# Editing a nanobody against a Streptomyces winged helix-turn-helix protein

The target was a winged helix-turn-helix domain-containing protein from Streptomyces, possibly a single domain of it.

Target sequence: SVGVSSTVRPPLRYGDLELDETTYSVHRAGRTVELTPTEYALLRFLVRNAGRTVPKEQLLRHVWQYEHTPPESTVVETYISYLRRKLAALGPPLITTRRGVGYGLA

Starting nanobody, numbered sequentially like the target rather than by an antibody scheme: QVQLQESGGGLVQAGGSLRLSCAASGTISSDYMWGWYRQAPGKQREWVAGIDSDGETYYADFVKGRFTISRDNAKNTVFLQMNSLKPEDTAVYYCNRRLESIPSRKGPWGKGTQVTVSS

Backbone model:
């Protein structure tokens, strides 16, 4: 195989999204999308779980390191909205909502 | 299968405005996500704008600021107000509707409505 060093990894891909796990850069349809570190972490987690609906509690644990879901937290909803808006600049919405269950990439 | 009927297109001079409408047959619900797409001759269909079930609006970067998407759930209708039109906006415009829990789909598509912007 190509002797790919530990510093070079294949990017994560979903549809027209490409996430470079070395540089933490994101492209949609070949164009750069500027994400904050939290937005990147959220998107990466959704991509790694593509095909599944990810519960809000799981997102809180893995993206925000919360051990328990606060009853009235809206941080997940807020960051999903930020991510949707940034990604929509370059294509139709990718992130699905299953109300009462969670979020995903189908 | 839902039927989609776009209207409101026409010939307009650069700098002008048009308002597109799209009516869907079938179930009236606020759970739908709506989108507008366009296709110029010889090009692939491209995303223009969308509105989700919560009423949040989304725009492709090339149209942000000039177009406004809105909807009337009671009439099962989505609209696209297009201002400051440019010759580059010349295309057939299509709407699309889907449940938000279902991923984006390629179709079904209506016949579309022609928008022609003269310089």
């Amino acid at each position: 195989s190509v002797g790919v060093s530990s510093t070079v990894r294949p990017p994560l891909r979903y549809g027209d999204l490409e996430l470079d796990e070395t540089t933490y850069s994101v492209h949609r349809a070949g164009r750069t999308v500027e994400l904050t570190p939290t937005e990147y972490a959220l998107l990466r987690f959704l991509v790694r779980n593509a095909g599944r609906t990810v519960p809000k509690e799981q997102l809180l644990r893995h993206v925000w390191q919360y051990e328990h879901t606060p009853p009235e937290s809206t941080v997940v909803e807020t960051y999903i909205s930020y991510l949707r808006r940034k990604l929509a600049a370059l294509g139709p919405p990718l992130i699905t909502t299953r109300r009462g269950v969670g979020y995903g990439l189908a | 299968q839902v039927q989609l009927q776009e209207s409101g297109g026409g010939l307009v001079q650069a700098g002008g405005s048009l308002r597109l409408s799209c009516a869907a047959s079938g179930t009236i619900s606020s759970d739908y996500m709506w989108g507008w797409y366009r296709q110029a001759p010889g090009k692939q269909r491209e995303w223009v704008a969308g509105i989700d079930s919560d009423g949040e609006t989304y725009y492709a970067d090339f149209v942000k600021g000039r177009f406004t998407i809105s909807r009337d759930n009671a009439k099962n209708t989505v609209f696209l107000q297009m201002n400051s039109l440019k010759p580059e906006d010349t295309a057939v415009y299509y709407c699309n509707r889907r449940l938000e829990s279902i991923p984006s789909r390629k179709g079904p598509w209506g016949k579309g409505t022609q928008v022609t912007v003269s310089s």

All structures, and the effect of every edit, were inferred from computer predictions rather than measured.

Mutant 1. Tyr58Leu + Ser101Tyr + Ile102Val gave a much poorer predicted binder than the starting design, with no reliable placement on the target. In CDR2, Tyr58 had rested against the target's helix residues Arg84, Arg85 and Ala88, while the CDR3 residues Ser101 and Ile102 had only grazed a target strand. Losing the broad aromatic ring was a plausible cause, though the three edits could not be separated.

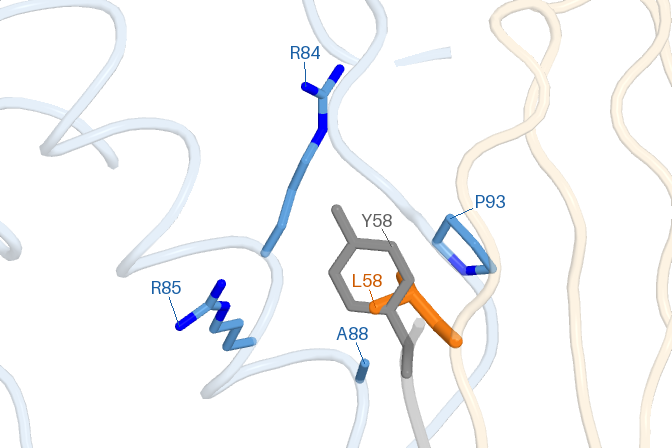
Tyr58Leu near target Arg84, Arg85, Ala88 and Pro93, with the old side chain gray, the new one orange and target residues blue. The close-ups each come from a single predicted structure, whose polar contacts are dashed; only those that persist from model to model count as bonds in the text.

Mutant 2. With Ser53Asn + Glu56Arg + Pro103Gln, predicted affinity decreased sharply, and no credible complex emerged. In CDR2, Ser53 had hydrogen-bonded to target Arg99 and Glu56 had formed a salt bridge with target Arg85, while Pro103 in CDR3 had touched target Ala106. Reversing the charge at position 56 may have turned attraction into repulsion, but the other edits also disturbed contacts.

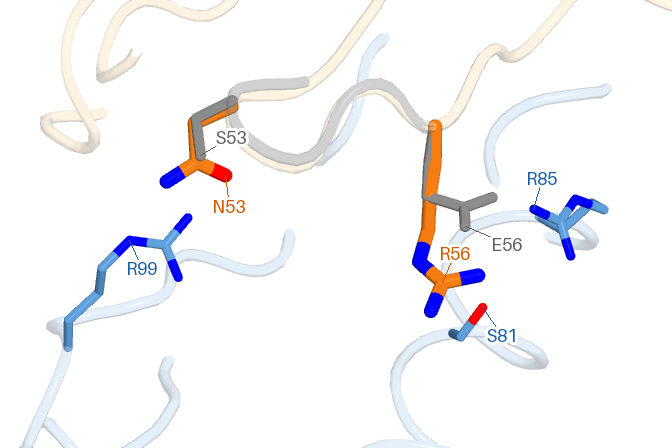
Glu56Arg and Ser53Asn, overlaid on the earlier pose, with target Ser81, Arg85 and Arg99.

Mutant 3. Met33Trp was computed to be strongly unfavorable. Met33, in CDR1, had lain against Pro93 in a target loop, and the mutant could not be positioned with confidence. Tryptophan often stacks well on proline, but the interface as it then stood may not have accommodated such a large, rigid ring.

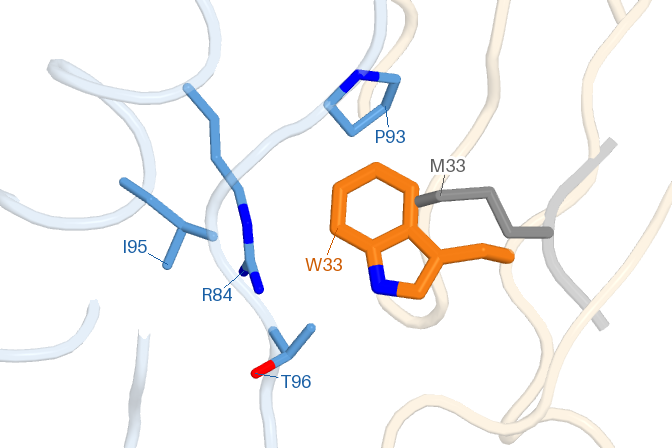
Met33Trp with target Arg84, Pro93, Ile95 and Thr96.

Mutant 4. Glu56Tyr + Tyr59Arg + Ser104Thr sent computed binding far down and left the pose uncertain. The edits removed the acid that had paired with target Arg85 and put a positive charge in CDR2, where Tyr59 had brushed target Ala88 and Ala89. Either could have been costly near an arginine-rich helix. Ser104, in CDR3, had made only glancing contact with target Pro93.

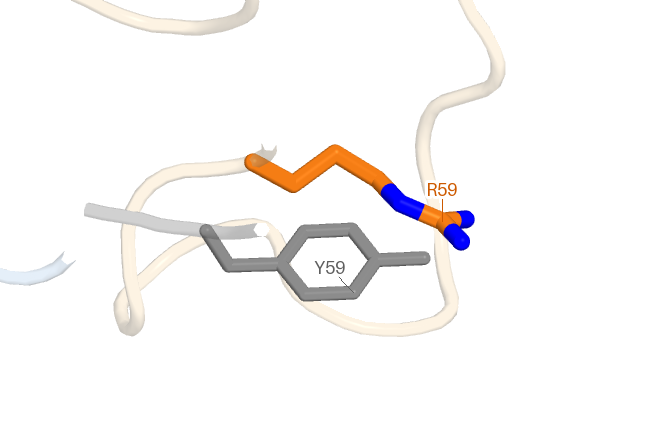
Tyr59Arg, with no target residue close enough to be drawn.

Mutant 5. Ser104Pro increased predicted affinity greatly. Where serine had just reached target Pro93, proline settled against Pro92 and Leu94 of the same loop, and the nanobody's Tyr58 gained contact with Pro93. A nonpolar ring suited this hydrophobic stretch, and proline's restricted backbone may also have steadied CDR3. This mutant replaced the starting design as the running best.

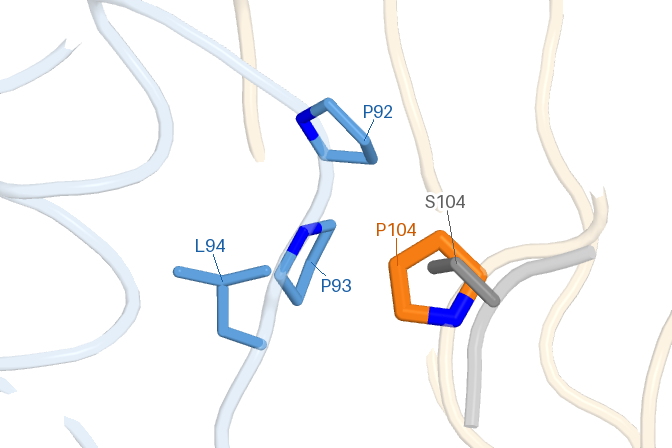
Ser104Pro with target Pro92, Pro93 and Leu94.

Mutant 6. Ser53Thr made a far poorer predicted binder than the running best, without a dependable pose. Serine had hydrogen-bonded to target Arg99, and threonine retained the hydroxyl needed for that bond. The added methyl group may have been awkward in this version of the interface, but the contacts did not explain so large a drop.

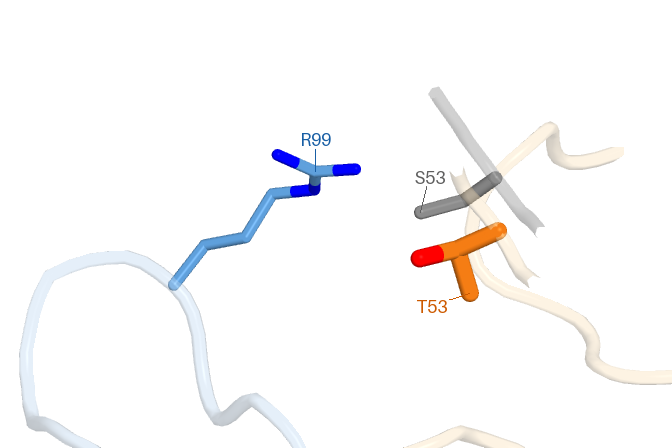
Ser53Thr with target Arg99.

Mutant 7. For Ser53Asn + Ser101Gly + Pro104Val, computed binding went down steeply, and no clear binding mode remained. In the running best, Ser53 had bonded to target Arg99, the backbone of Ser101 had hydrogen-bonded to that of target Thr97, and Pro104 had lain against target Pro92 and Leu94. Introducing glycine while removing proline may have made CDR3 too flexible, although the CDR2 edit could also have contributed.

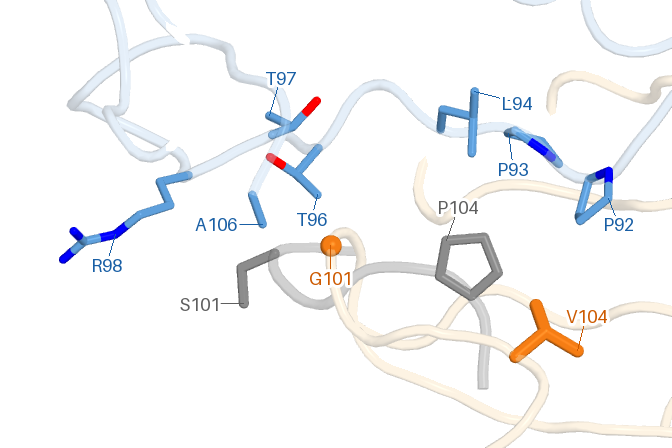
Ser101Gly and Pro104Val, overlaid on the earlier pose, with target Pro92, Leu94 and Thr97.

Mutant 8. Arg98Val + Ser101Asn + Pro103Glu was computed to be highly unfavorable, yielding no trustworthy complex. The nanobody's Arg98, in CDR3, had hydrogen-bonded to the backbone of target Pro93, which a valine side chain could not do. The other edits altered the residue paired with target Thr97 and put a charge where proline had met target Ala106. No single cause could be assigned.

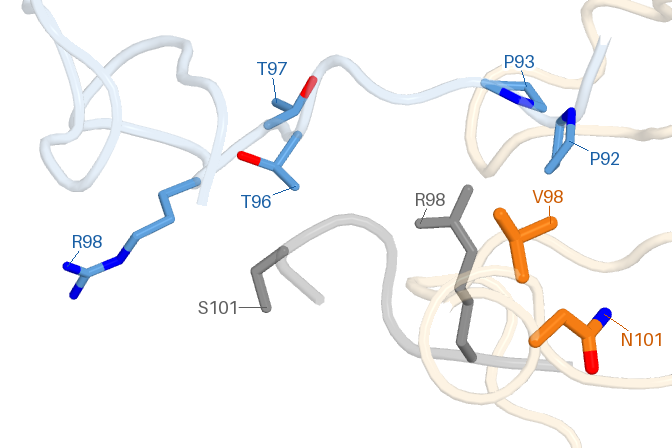
Ser101Asn and Arg98Val, overlaid on the earlier pose, with target Pro93, Thr96 and Thr97.

Mutant 9. Predicted affinity decreased greatly with Ser29Asp + Arg98Trp + Lys106Trp, and the nanobody found no convincing position. Neither Ser29 in CDR1 nor Lys106 in CDR3 had touched the target consistently. Only the nanobody's Arg98 had a steady contact to lose, its hydrogen bond to the backbone of target Pro93, but edits away from an interface can also change the shape of a loop.

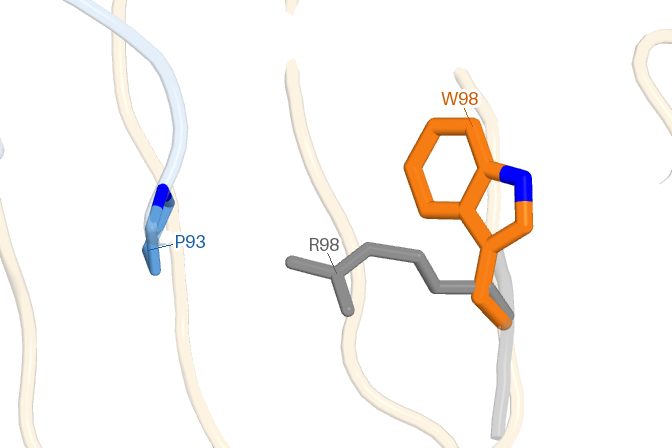
Arg98Trp, overlaid on the earlier pose, with target Pro93.

Mutant 10. Arg98Trp alone gave a better predicted binder. The indole ring lay against target Pro93 in place of arginine's hydrogen bond, and this apparently outweighed the loss of contacts between Tyr58 and target Pro93 and between Pro104 and target Leu94. The result suggested that mutant 9 had suffered from one or both of its other edits, or from the combination. Trp98 joined Pro104 in the running best.

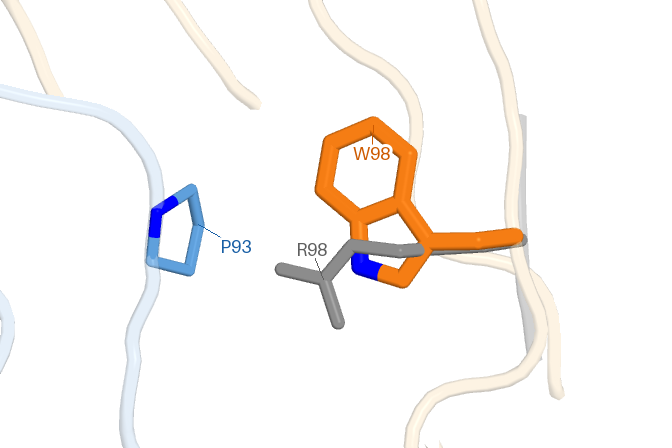
Arg98Trp with target Pro93.

Mutant 11. Asp54Tyr + Tyr58Leu + Ile102Tyr drove computed binding far down, with no settled pose. In CDR2, Asp54 had formed a salt bridge with target Arg99 and Tyr58 had covered the target helix, whereas Ile102 had merely skimmed target Thr96. Losing both an ion pair and an aromatic surface probably mattered, though their separate costs remained unknown.

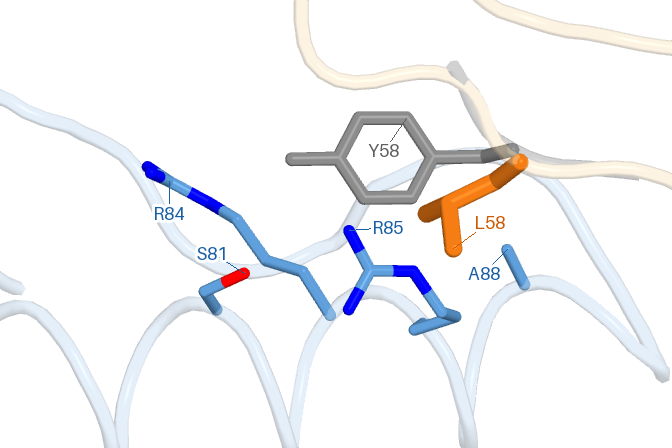
Tyr58Leu, overlaid on the earlier pose, with target Ser81, Arg84, Arg85 and Ala88.

Mutant 12. Asp54Glu + Pro103Arg + Pro104Ile produced a much poorer predicted binder. Glu54 kept the salt bridge to target Arg99. However, Arg103 only brushed target Tyr14 and Ala106, and Ile104 had no lasting contact where proline had by then been resting on target Pro93. Ser53 also lost its bond to target Arg99, and Glu100 in CDR3 lost its backbone bond and packing with target Thr97. Replacing both prolines may have let CDR3 slip from the target strand.

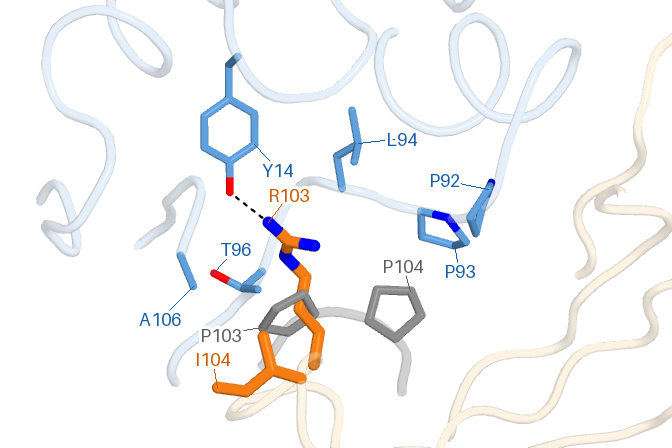
Pro103Arg and Pro104Ile with target Tyr14, Pro93, Leu94 and Ala106.

Mutant 13. Met33Trp + Asp54Glu + Pro103Leu was computed to be favorable. Trp33 kept methionine's contact with target Pro93 and also reached target Arg84, and Glu54 preserved the salt bridge to target Arg99. Leu103 extended proline's contact with target Ala106 to Leu94 and Thr96, a largely nonpolar patch suited to leucine. Broader packing probably helped, though no edit was isolated. The contrast with mutant 3 suggested that Trp33 depended on the residues around it. All three edits entered the running best.

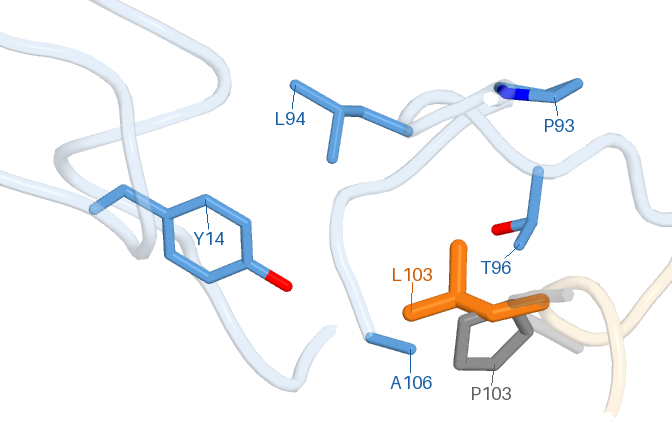
Pro103Leu with target Tyr14, Leu94, Thr96 and Ala106.

Mutant 14. Ser101Asp decreased predicted affinity drastically and left no reliable pose. Ser101 had paired backbone to backbone with target Thr97 and leaned on the target's Arg98. An acid might have seemed a good partner for that arginine, but aspartate is poorly suited to strand-like conformations and may have disrupted the backbone pairing.

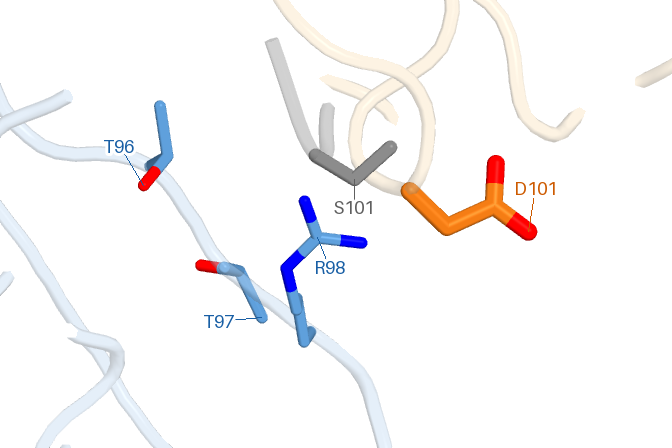
Ser101Asp, overlaid on the earlier pose, with target Thr96, Thr97 and Arg98.

Mutant 15. Ser53Thr, now made in the updated running best, left computed binding about the same. Threonine hydrogen-bonded to target Arg99 just as serine had. The edit that had been so costly in mutant 6 was thus tolerated here, perhaps because the intervening edits had made the interface more secure. With no clear gain, Ser53 stayed.

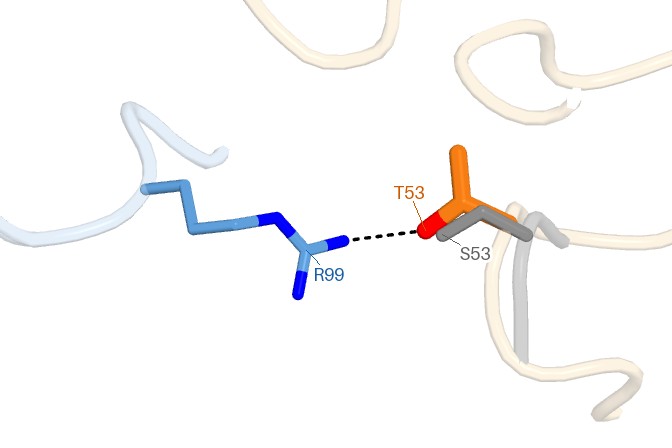
Ser53Thr with target Arg99.

Mutant 16. Tyr58Arg + Glu100Ile + Ser101Gln was computed to be severely unfavorable, and the complex became uncertain. Arginine at position 58 put a positive charge where tyrosine had faced target Arg84 and Arg85. Isoleucine removed Glu100's salt bridge to target Arg99, and both CDR3 edits changed residues whose backbones had bonded to target Thr97. Any of these could have contributed.

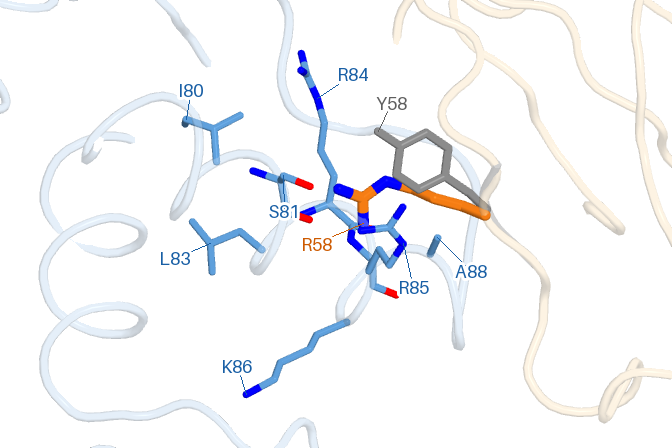
Tyr58Arg, overlaid on the earlier pose, with target Arg84, Arg85 and Ala88.

Mutant 17. With Glu54Asp + Thr57Glu + Ile102Arg, computed binding went up. The restored Asp54 still paired with target Arg99, and Arg102, like isoleucine, only grazed target Thr96. In CDR2, Glu57 made a backbone hydrogen bond to target Arg85, which threonine had scarcely touched, and the neighboring Glu56 gained a hydrogen bond to target Ser81. A closer fit against the helix may explain the gain, but credit belonged to the set, which became the running best.

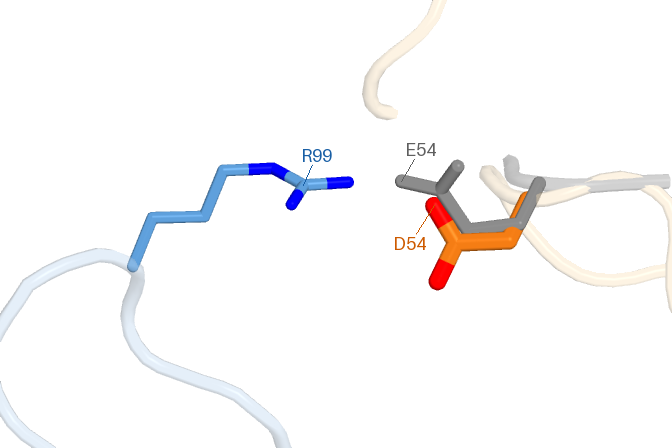
Glu54Asp with target Arg99.

Mutant 18. Tyr58Asn gave a far poorer predicted binder that could not be placed confidently. A small polar amide probably could not replace the ring that had spread across target Arg84, Arg85 and Ala88. This single edit showed that the position mattered in its own right, consistent with the drops in the mutants carrying leucine or arginine there.

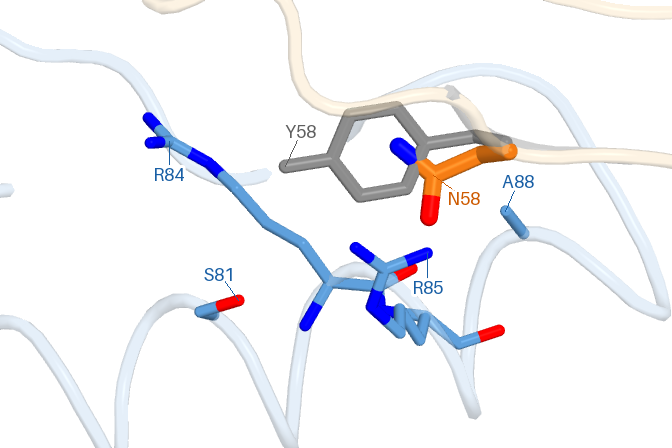
Tyr58Asn, overlaid on the earlier pose, with target Ser81, Arg84, Arg85 and Ala88.

The best design overall was mutant 17, a far better predicted binder than the start, with a confidently modelled interface. It carried Met33Trp + Thr57Glu + Arg98Trp + Ile102Arg + Pro103Leu + Ser104Pro.

Final sequence: QVQLQESGGGLVQAGGSLRLSCAASGTISSDYWWGWYRQAPGKQREWVAGIDSDGEEYYADFVKGRFTISRDNAKNTVFLQMNSLKPEDTAVYYCNRWLESRLPRKGPWGKGTQVTVSS

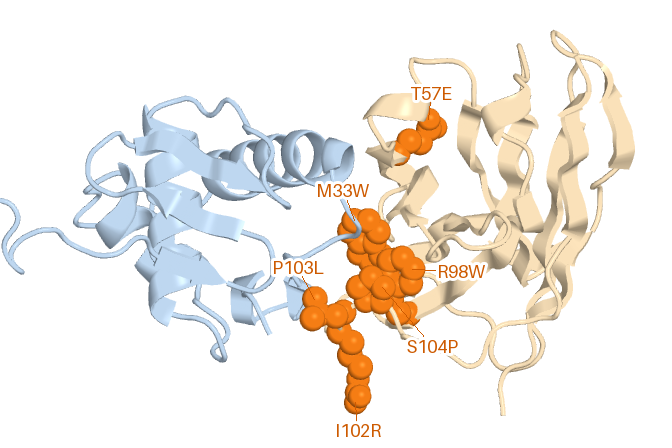
The whole final complex, with the target pale blue, the nanobody pale orange and side chains that differ from the start as orange spheres.

The predictions favored rings and nonpolar side chains around the target's loop from Gly91 to Leu94. The nanobody's Trp33, Trp98, Pro104 and unedited framework Trp47 all met target Pro93, while Leu103 covered target Leu94 and Ala106. Against the target helix, they favored the aromatic Tyr58, with Glu56 and Glu57 making hydrogen bonds nearby and the unedited framework Asp61 engaging target Ala89 and Arg31.

Target Arg99 was met by an acid at position 54, either aspartate or glutamate, by a small hydroxyl side chain at position 53, and by Glu100. The backbones of Glu100 and Ser101 paired with target Thr97, and serine was the preferred residue among those tried at position 101.

The predictions argued against replacing Tyr58 with a nonaromatic residue or putting aspartate at position 101. Less directly, since those edits came in groups, they also argued against losing Pro104, removing the acids at positions 54, 56 and 100, or adding positive charge opposite the helix arginines. Trp33 and Thr53 were acceptable only in later backgrounds, so each edit is best judged in the design that will carry it.